The target is a DUF192 domain-containing protein from Chromatiales.

Target sequence: MSRRPAHAGFAHGMAAFGLAALLVFGGPAAAQNTAPSGLPETALEIGGRTLTVEIAADDASRRQGLMFRDELAEDRGMLFVWDRADRRAMWMRNTLIPLDVAFIDGDGEITNVETMAPETTRMHWSAAPIEYALEVNAEWFARHGIEAGDRIPGLDAAREEAARGR

Starting minibinder sequence: DDDSESNYIYVEVERVGDDPPIKTEDPEIRAKIKLVGEKDGYLTYRIPKSLFDSGIHVRDLFRRD

This is the structural model for those sequences.
Amino acid sequence: MSRRPAHAGFAHGMAAFGLAALLVFGGPAAAQNTAPSGLPETALEIGGRTLTVEIAADDASRRQGLMFRDELAEDRGMLFVWDRADRRAMWMRNTLIPLDVAFIDGDGEITNVETMAPETTRMHWSAAPIEYALEVNAEWFARHGIEAGDRIPGLDAAREEAARGR
Amino acid sequence: DDDSESNYIYVEVERVGDDPPIKTEDPEIRAKIKLVGEKDGYLTYRIPKSLFDSGIHVRDLFRRD
């Protein structure tokens, strides 16, 4: 028996926060590509540019990723966060827009960048163990001169923001 | 009606060396992962969608060495 004193999303003490979030996403008629994820957000400064990222730091949010989105603004992305370094892969199942991904190790160094075609199930692997992946619109990294070997600042702060937003 | 395609996902995995790039050692799961093609250095595996309903991630089925 899980002891959840009124936090189970009902009339208990935490039902109000869950209810509000459900009302934002929770209409069964809401398509996932139009609903906010409810994920924490933060800003990353990359090459003198600000990118606002949603932070996917748990299994469910990482599986969902940017699936079913029909657009992603040029100044937005998704930061995937893992608890430990490992070789990891991305694919574009149910992902409707073209994306690039930067795989990023624990020091913030980009190990490789991959271009990913929409609705494909090709596995795109990190070149080394990583703790982060950053997805942006296709060609965004190239347009802003960002490549493997570059270092992304602020990732530890983003991880802390994700922990607070849980 | 194309029932076989609606029940399966086709995953492309880069060929690395001669060994199959299959990570899982569970023989029942391995038996469900079928090599169905190879093109341009990629292997195509057919995998039942029901395998993913049980919580297995596709990235846990394959390795990059």

All structures and outcomes here come from computation, and none is measured in an experiment.

The first variant changes binder Val11 to Ile in the first strand, where the valine rests against target Met123. Swap in isoleucine and the design ends up a weaker binder in the prediction. The model cannot place this variant reliably, so there are no new contacts to read. There may simply be little room for the extra methyl group.

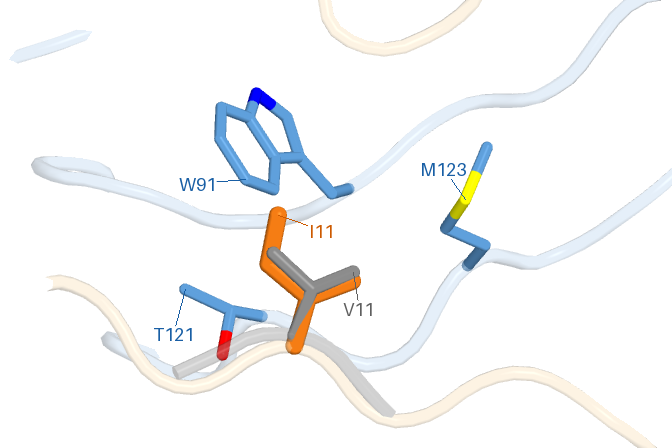
Val11 to Ile, with the old side chain in gray, the new one in orange, and target Trp91, Thr121 and Met123 in blue. Throughout, dashed lines are the polar contacts of just the one model drawn; some don't hold up in repeat predictions, and the text doesn't count them.

Next is binder Arg64 to Asp. This loop arginine lies against target Arg87 and Trp125, despite sharing a positive charge with the former. The predicted consequence is greatly weakened binding, with no dependable pose. Reversing the charge looks attractive on paper, but the short aspartate probably gives up the surface that arginine lays against those residues.

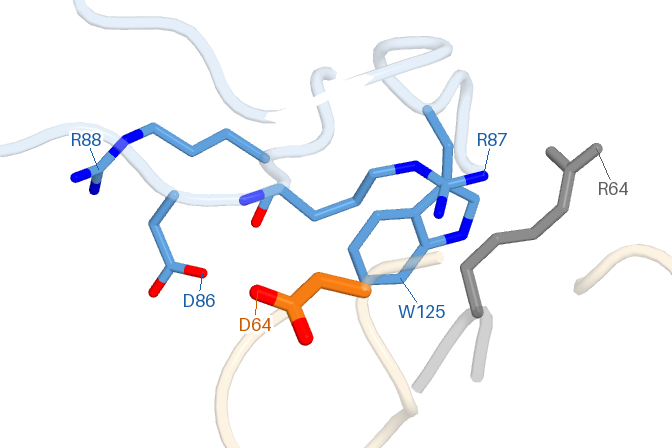
Arg64 to Asp, overlaid on the earlier pose beside target Asp86, Arg87, Arg88 and Trp125.

Binder Ile9 to Gln comes paired with Arg64 to Ile. Ile9, in the first strand, touches target Trp91, Arg93 and Thr121, while Arg64 leans on target Arg87 and Trp125. Following these substitutions, modelled binding is sharply reduced, so the starting design remains the current lead. The pose is again uncertain. A polar group at 9 or a shorter, branched one at 64 could each be responsible.

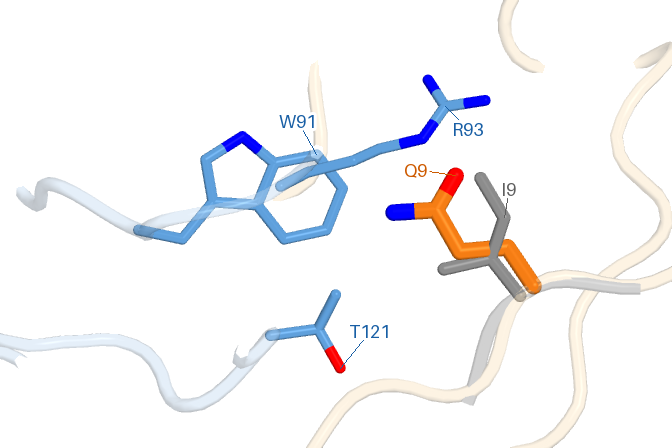
Ile9 to Gln, overlaid on the earlier pose beside target Trp91, Arg93 and Thr121.

Binder Arg59 to Ser replaces a loop residue that sits close to another positive charge, target Arg62. When introduced into this binder, serine improves predicted binding, and the variant becomes the current lead. Ser59 only grazes target Met123, so the gain more likely comes from relieving repulsion than from adding a contact.

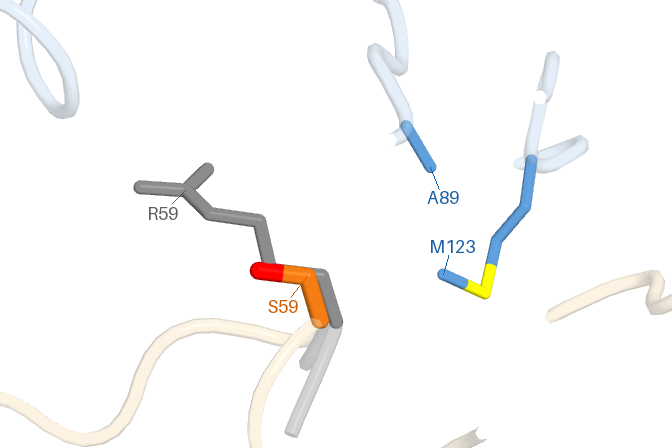
Arg59 to Ser, with target Ala89 and Met123.

Back in the first strand, binder Tyr10 to Asp alters a residue that has a backbone hydrogen bond with target Thr121. Computed binding improves after this substitution, and Asp10 is carried forward. The hydrogen bond persists and the binder shifts its position. No new direct contact explains the gain, though a negative charge may suit this arginine-rich face of the target.

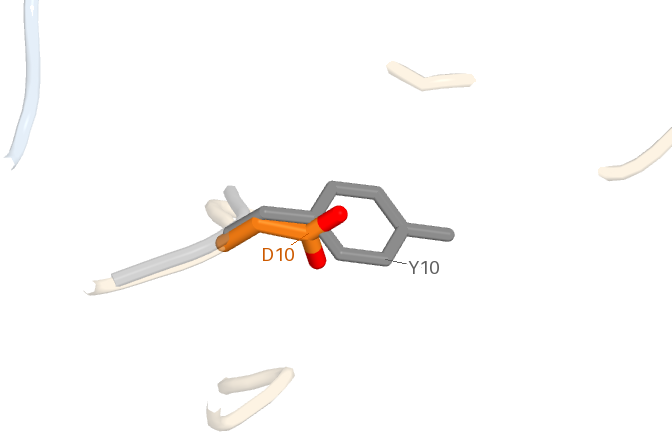
Tyr10 to Asp, with no target residue near enough to draw.

Binder Arg64 to Tyr puts an aromatic ring where the arginine meets target Arg87 and Trp125. As a result, expected affinity roughly holds, and the current lead keeps Arg64. The pose moves, but tyrosine touches the same target residues. Set beside the aspartate result, this suggests that a long side chain with a flat end matters more here than positive charge.

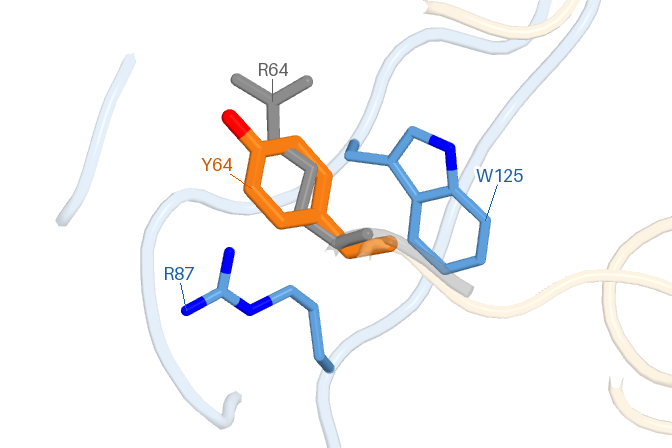
Arg64 to Tyr, with target Arg87 and Trp125.

In the binder's second helix, Asp53 to Val replaces a residue that, in the current lead, forms a salt bridge with target Arg93. Swap in valine and the design is predicted to be a weaker binder. Val53 makes no lasting contact with the target, and the pose shifts. Losing the charge pair is the likely cost.

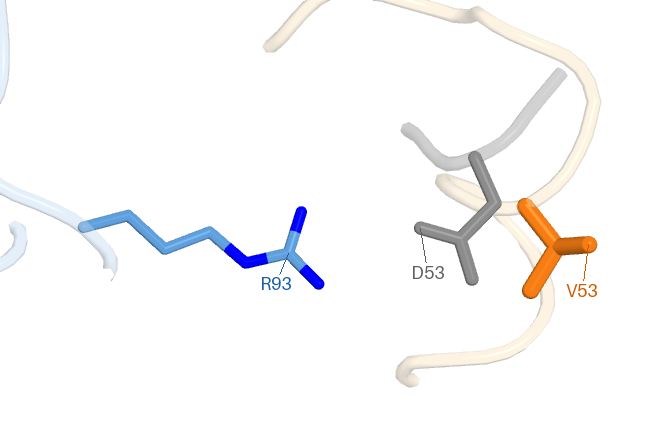
Asp53 to Val, with target Arg93.

Binder Phe62 to Ile changes a loop residue that presses against target Met123. The computed consequence is much weaker binding. Isoleucine still reaches Met123, so the contacts alone do not explain the drop. Aromatic rings often interact favorably with methionine sulfur, and a smaller aliphatic side chain may be a poor substitute.

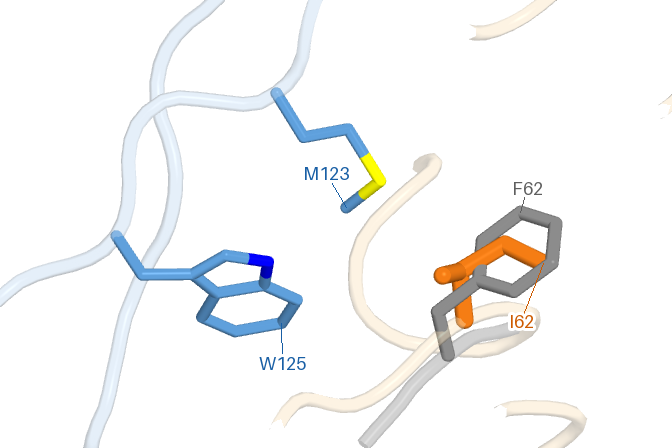
Phe62 to Ile, with target Met123 and Trp125.

Binder Asp10 to Gln revisits the strand position with the backbone hydrogen bond to target Thr121. Following this substitution, predicted binding is reduced. That bond survives, but elsewhere the salt bridge from binder Asp53 to target Arg93 disappears. With aspartate ahead of both tyrosine and glutamine, its charge plausibly helps at a distance, perhaps by influencing how the binder sits.

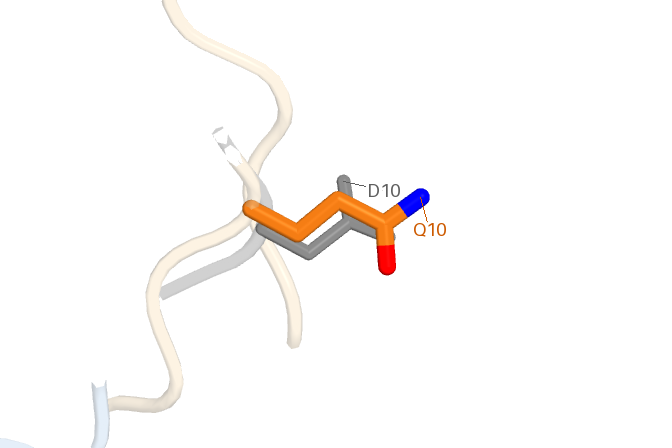
Asp10 to Gln, with no target residue close enough to show.

Binder His57 to Asn changes a loop residue that lies against target Arg63. Once introduced, asparagine improves modelled binding and joins the current lead. In a shifted pose, it keeps the Arg63 contact and adds a hydrogen bond to target Asp59. The amide is a good donor for a carboxylate, which probably accounts for the gain.

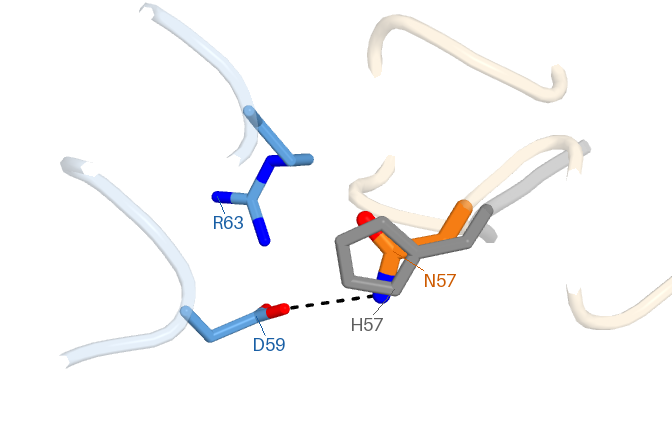
His57 to Asn, with target Asp59 and Arg63.

The same binder loop then takes Val58 to Thr together with Phe62 to Leu. Val58 contacts target Trp91 and Met123, and Phe62 shares that methionine. Predicted binding deteriorates severely after the pair, although both new residues keep the same partners. Threonine brings a hydroxyl into a nonpolar patch, and leucine removes the ring, as isoleucine did. Either could hurt, and their shares cannot be separated.

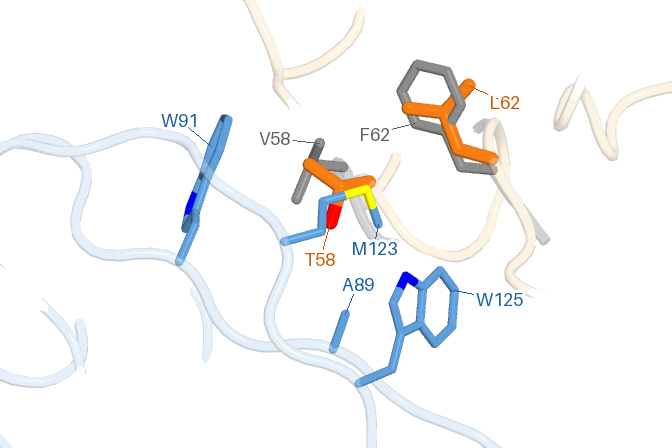
Val58 to Thr and Phe62 to Leu, with target Ala89, Trp91, Met123 and Trp125.

Another variant combines binder Phe52 to Met and Asp53 to Trp in the second helix. Phe52 sits against target Trp91, while Asp53 only brushes target Arg93 in the current lead. As a result of these substitutions, computed affinity decreases steeply. Met52 touches target Trp91 and Arg93 and makes a backbone hydrogen bond with target Arg63, to which binder Asn57 now also bonds. However, Trp53 finds no stable partner, and binder Phe62 loses its contact with target Met123. That loss may outweigh the additions, though neither substitution can be singled out.

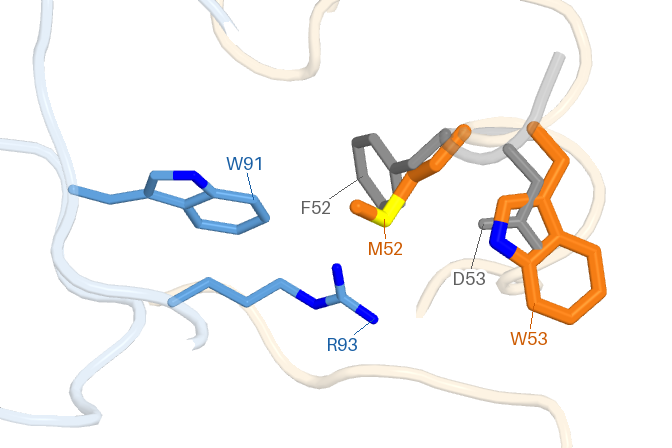
Phe52 to Met and Asp53 to Trp, with target Trp91 and Arg93.

Binder Ile9 to Leu arrives with Val58 to Pro. Both old residues touch target Trp91, with Ile9 also reaching target Arg93 and Thr121, and Val58 reaching target Met123. Swap in both and the design ends up a stronger binder in the model, so both are carried forward. Leu9 keeps Trp91 and Arg93 but leaves Thr121, Pro58 keeps the valine's partners, and binder Ser59 now settles against target Trp125. Proline may stiffen the loop while staying nonpolar, or leucine may fit better, but the credit belongs to the pair.

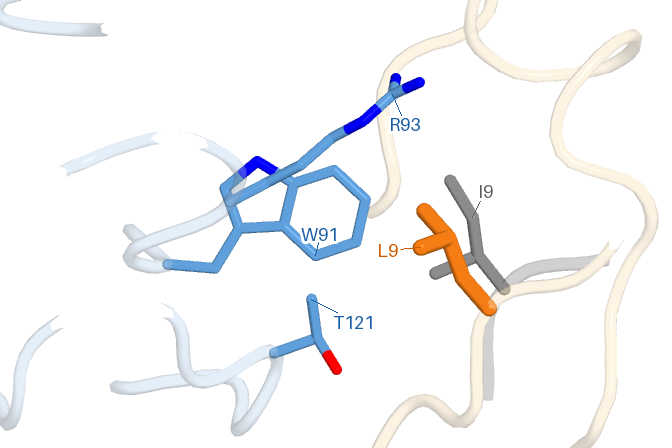
Ile9 to Leu, with target Trp91, Arg93 and Thr121.

Binder Phe52 to Val changes the helix residue that rests on target Trp91. The expected consequence is weakened binding. Valine still touches the tryptophan, but the hydrogen bond from binder Asn57 to target Asp59 is lost. The smaller side chain probably covers less of the indole and may let the neighboring loop move.

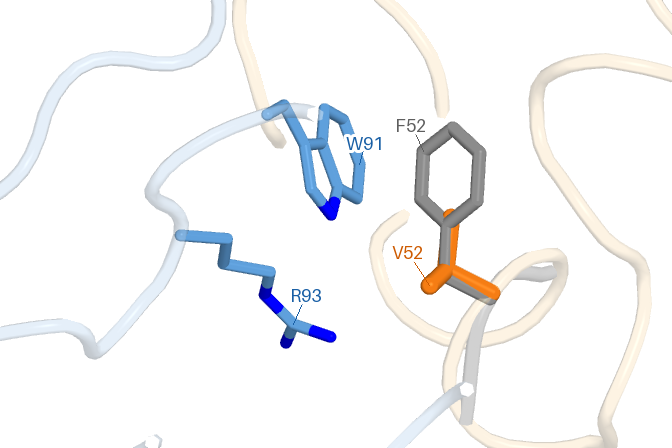
Phe52 to Val, with target Trp91 and Arg93.

In the binder's third strand, Tyr42 to Arg replaces a ring that lies against target Arg122. Following this substitution, predicted binding is greatly reduced. The new arginine puts a positive charge near Arg122, and binder Glu12 loses its salt bridge to that same residue. Repulsion, lost packing and the broken charge pair probably all contribute.

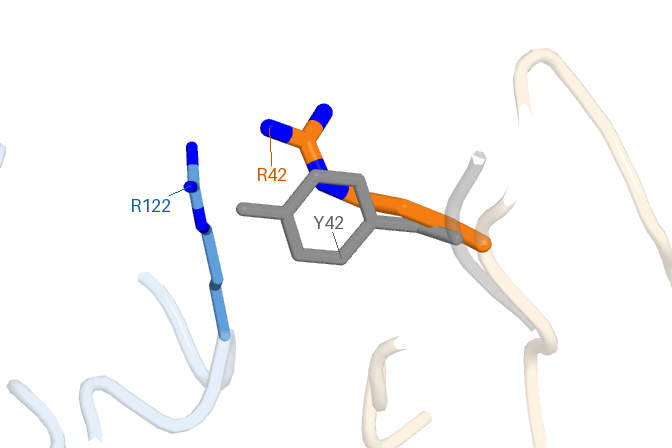
Tyr42 to Arg, with target Arg122.

Binder Asn57 to Gly is combined with Ser59 to Gln. Asn57 hydrogen bonds to target Asp59 and touches target Arg63, while binder Ser59 contacts target Trp125. When introduced together, they impair modelled binding. Gly57 has no consistent contact, whereas Gln59 reaches target Arg88 and Ala89 and hydrogen bonds to the Ala89 backbone. Those additions may not repay the loss of the asparagine's contacts, though neither substitution is tested alone.

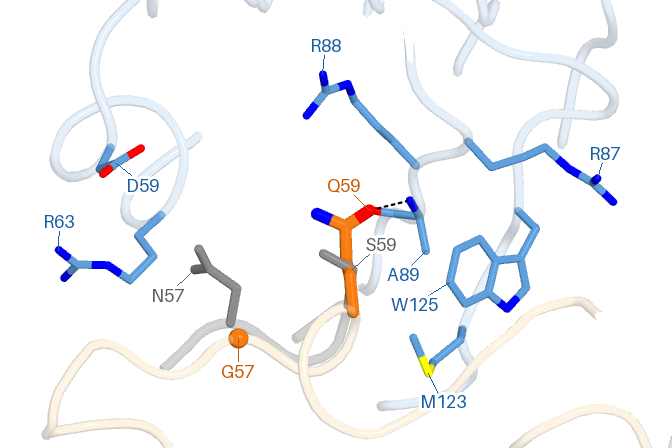
Asn57 to Gly and Ser59 to Gln, with target residues including Asp59, Arg63, Arg88, Ala89 and Trp125.

Binder Asp53 to Glu is paired with binder Arg63 to Phe. In the current lead, Asp53 again forms its salt bridge with target Arg93, and the binder's loop residue Arg63 only skims target Trp125. Computed binding deteriorates after these substitutions, so neither is kept. Glu53 holds no steady contact and Phe63 remains marginal to Trp125, although binder Asn57 gains a hydrogen bond to target Arg63. The longer glutamate may misplace the charge, but an effect of the phenylalanine cannot be excluded.

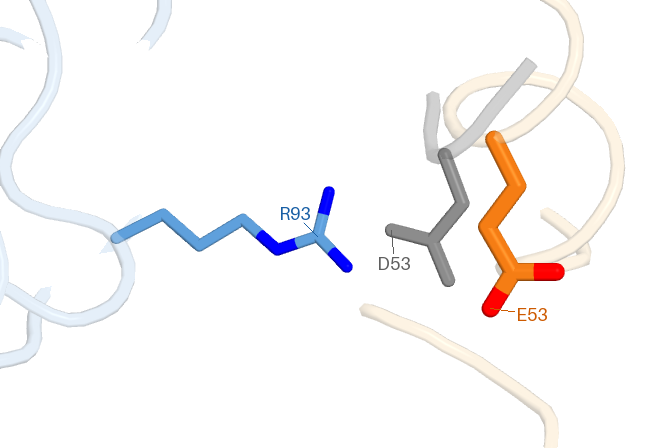
Asp53 to Glu, with target Arg93.

The best design overall carries Ile9 to Leu, Tyr10 to Asp, His57 to Asn, Val58 to Pro and Arg59 to Ser. Its predicted binding ranks far above that of the start, and its interface is modelled with confidence.

Final sequence: DDDSESNYLDVEVERVGDDPPIKTEDPEIRAKIKLVGEKDGYLTYRIPKSLFDSGINPSDLFRRD

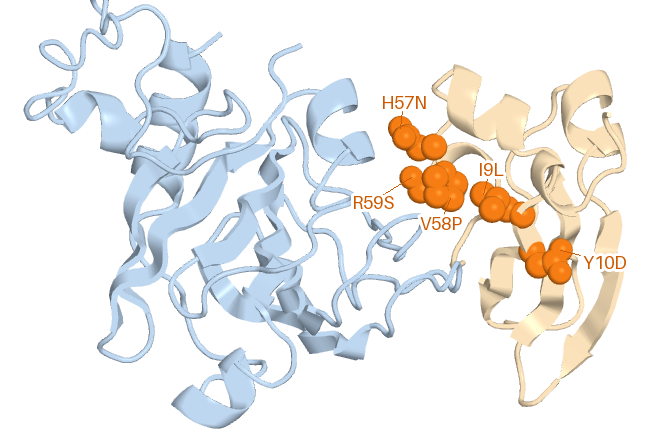
The whole final complex, with the target in pale blue, the binder in pale orange, and side chains that differ from the start as orange spheres.

For this target, the predictions favor a binder strand that pairs with the target backbone, through binder position 10 to target Thr121 and position 12 to target Thr121 and Met123. Around target Trp91 and Met123, they favor closely fitting nonpolar side chains: valine at binder position 11, phenylalanines at 52 and 62, and Leu9 with Pro58 as a pair.

The surrounding target arginines appear to want acidic partners and broad side chains to lie against. Binder Glu12 and Tyr42 serve target Arg122, binder Asp53 pairs with target Arg93, and binder Asp65, which is never varied, pairs with target Arg87. Aspartate is also the preferred residue at binder position 10. In the binder's loop, the predictions favor asparagine at 57 to reach target Asp59 and Arg63, a small neutral residue at 59, and arginine or tyrosine at 64 to cover target Arg87 and Trp125.

They disfavor arginine at binder positions 42 and 59, isoleucine at 11, aspartate at 64, and replacing Asp53 or either interface phenylalanine. Even conservative substitutions can lower predicted binding here, so side chain length and shape deserve as much attention as charge.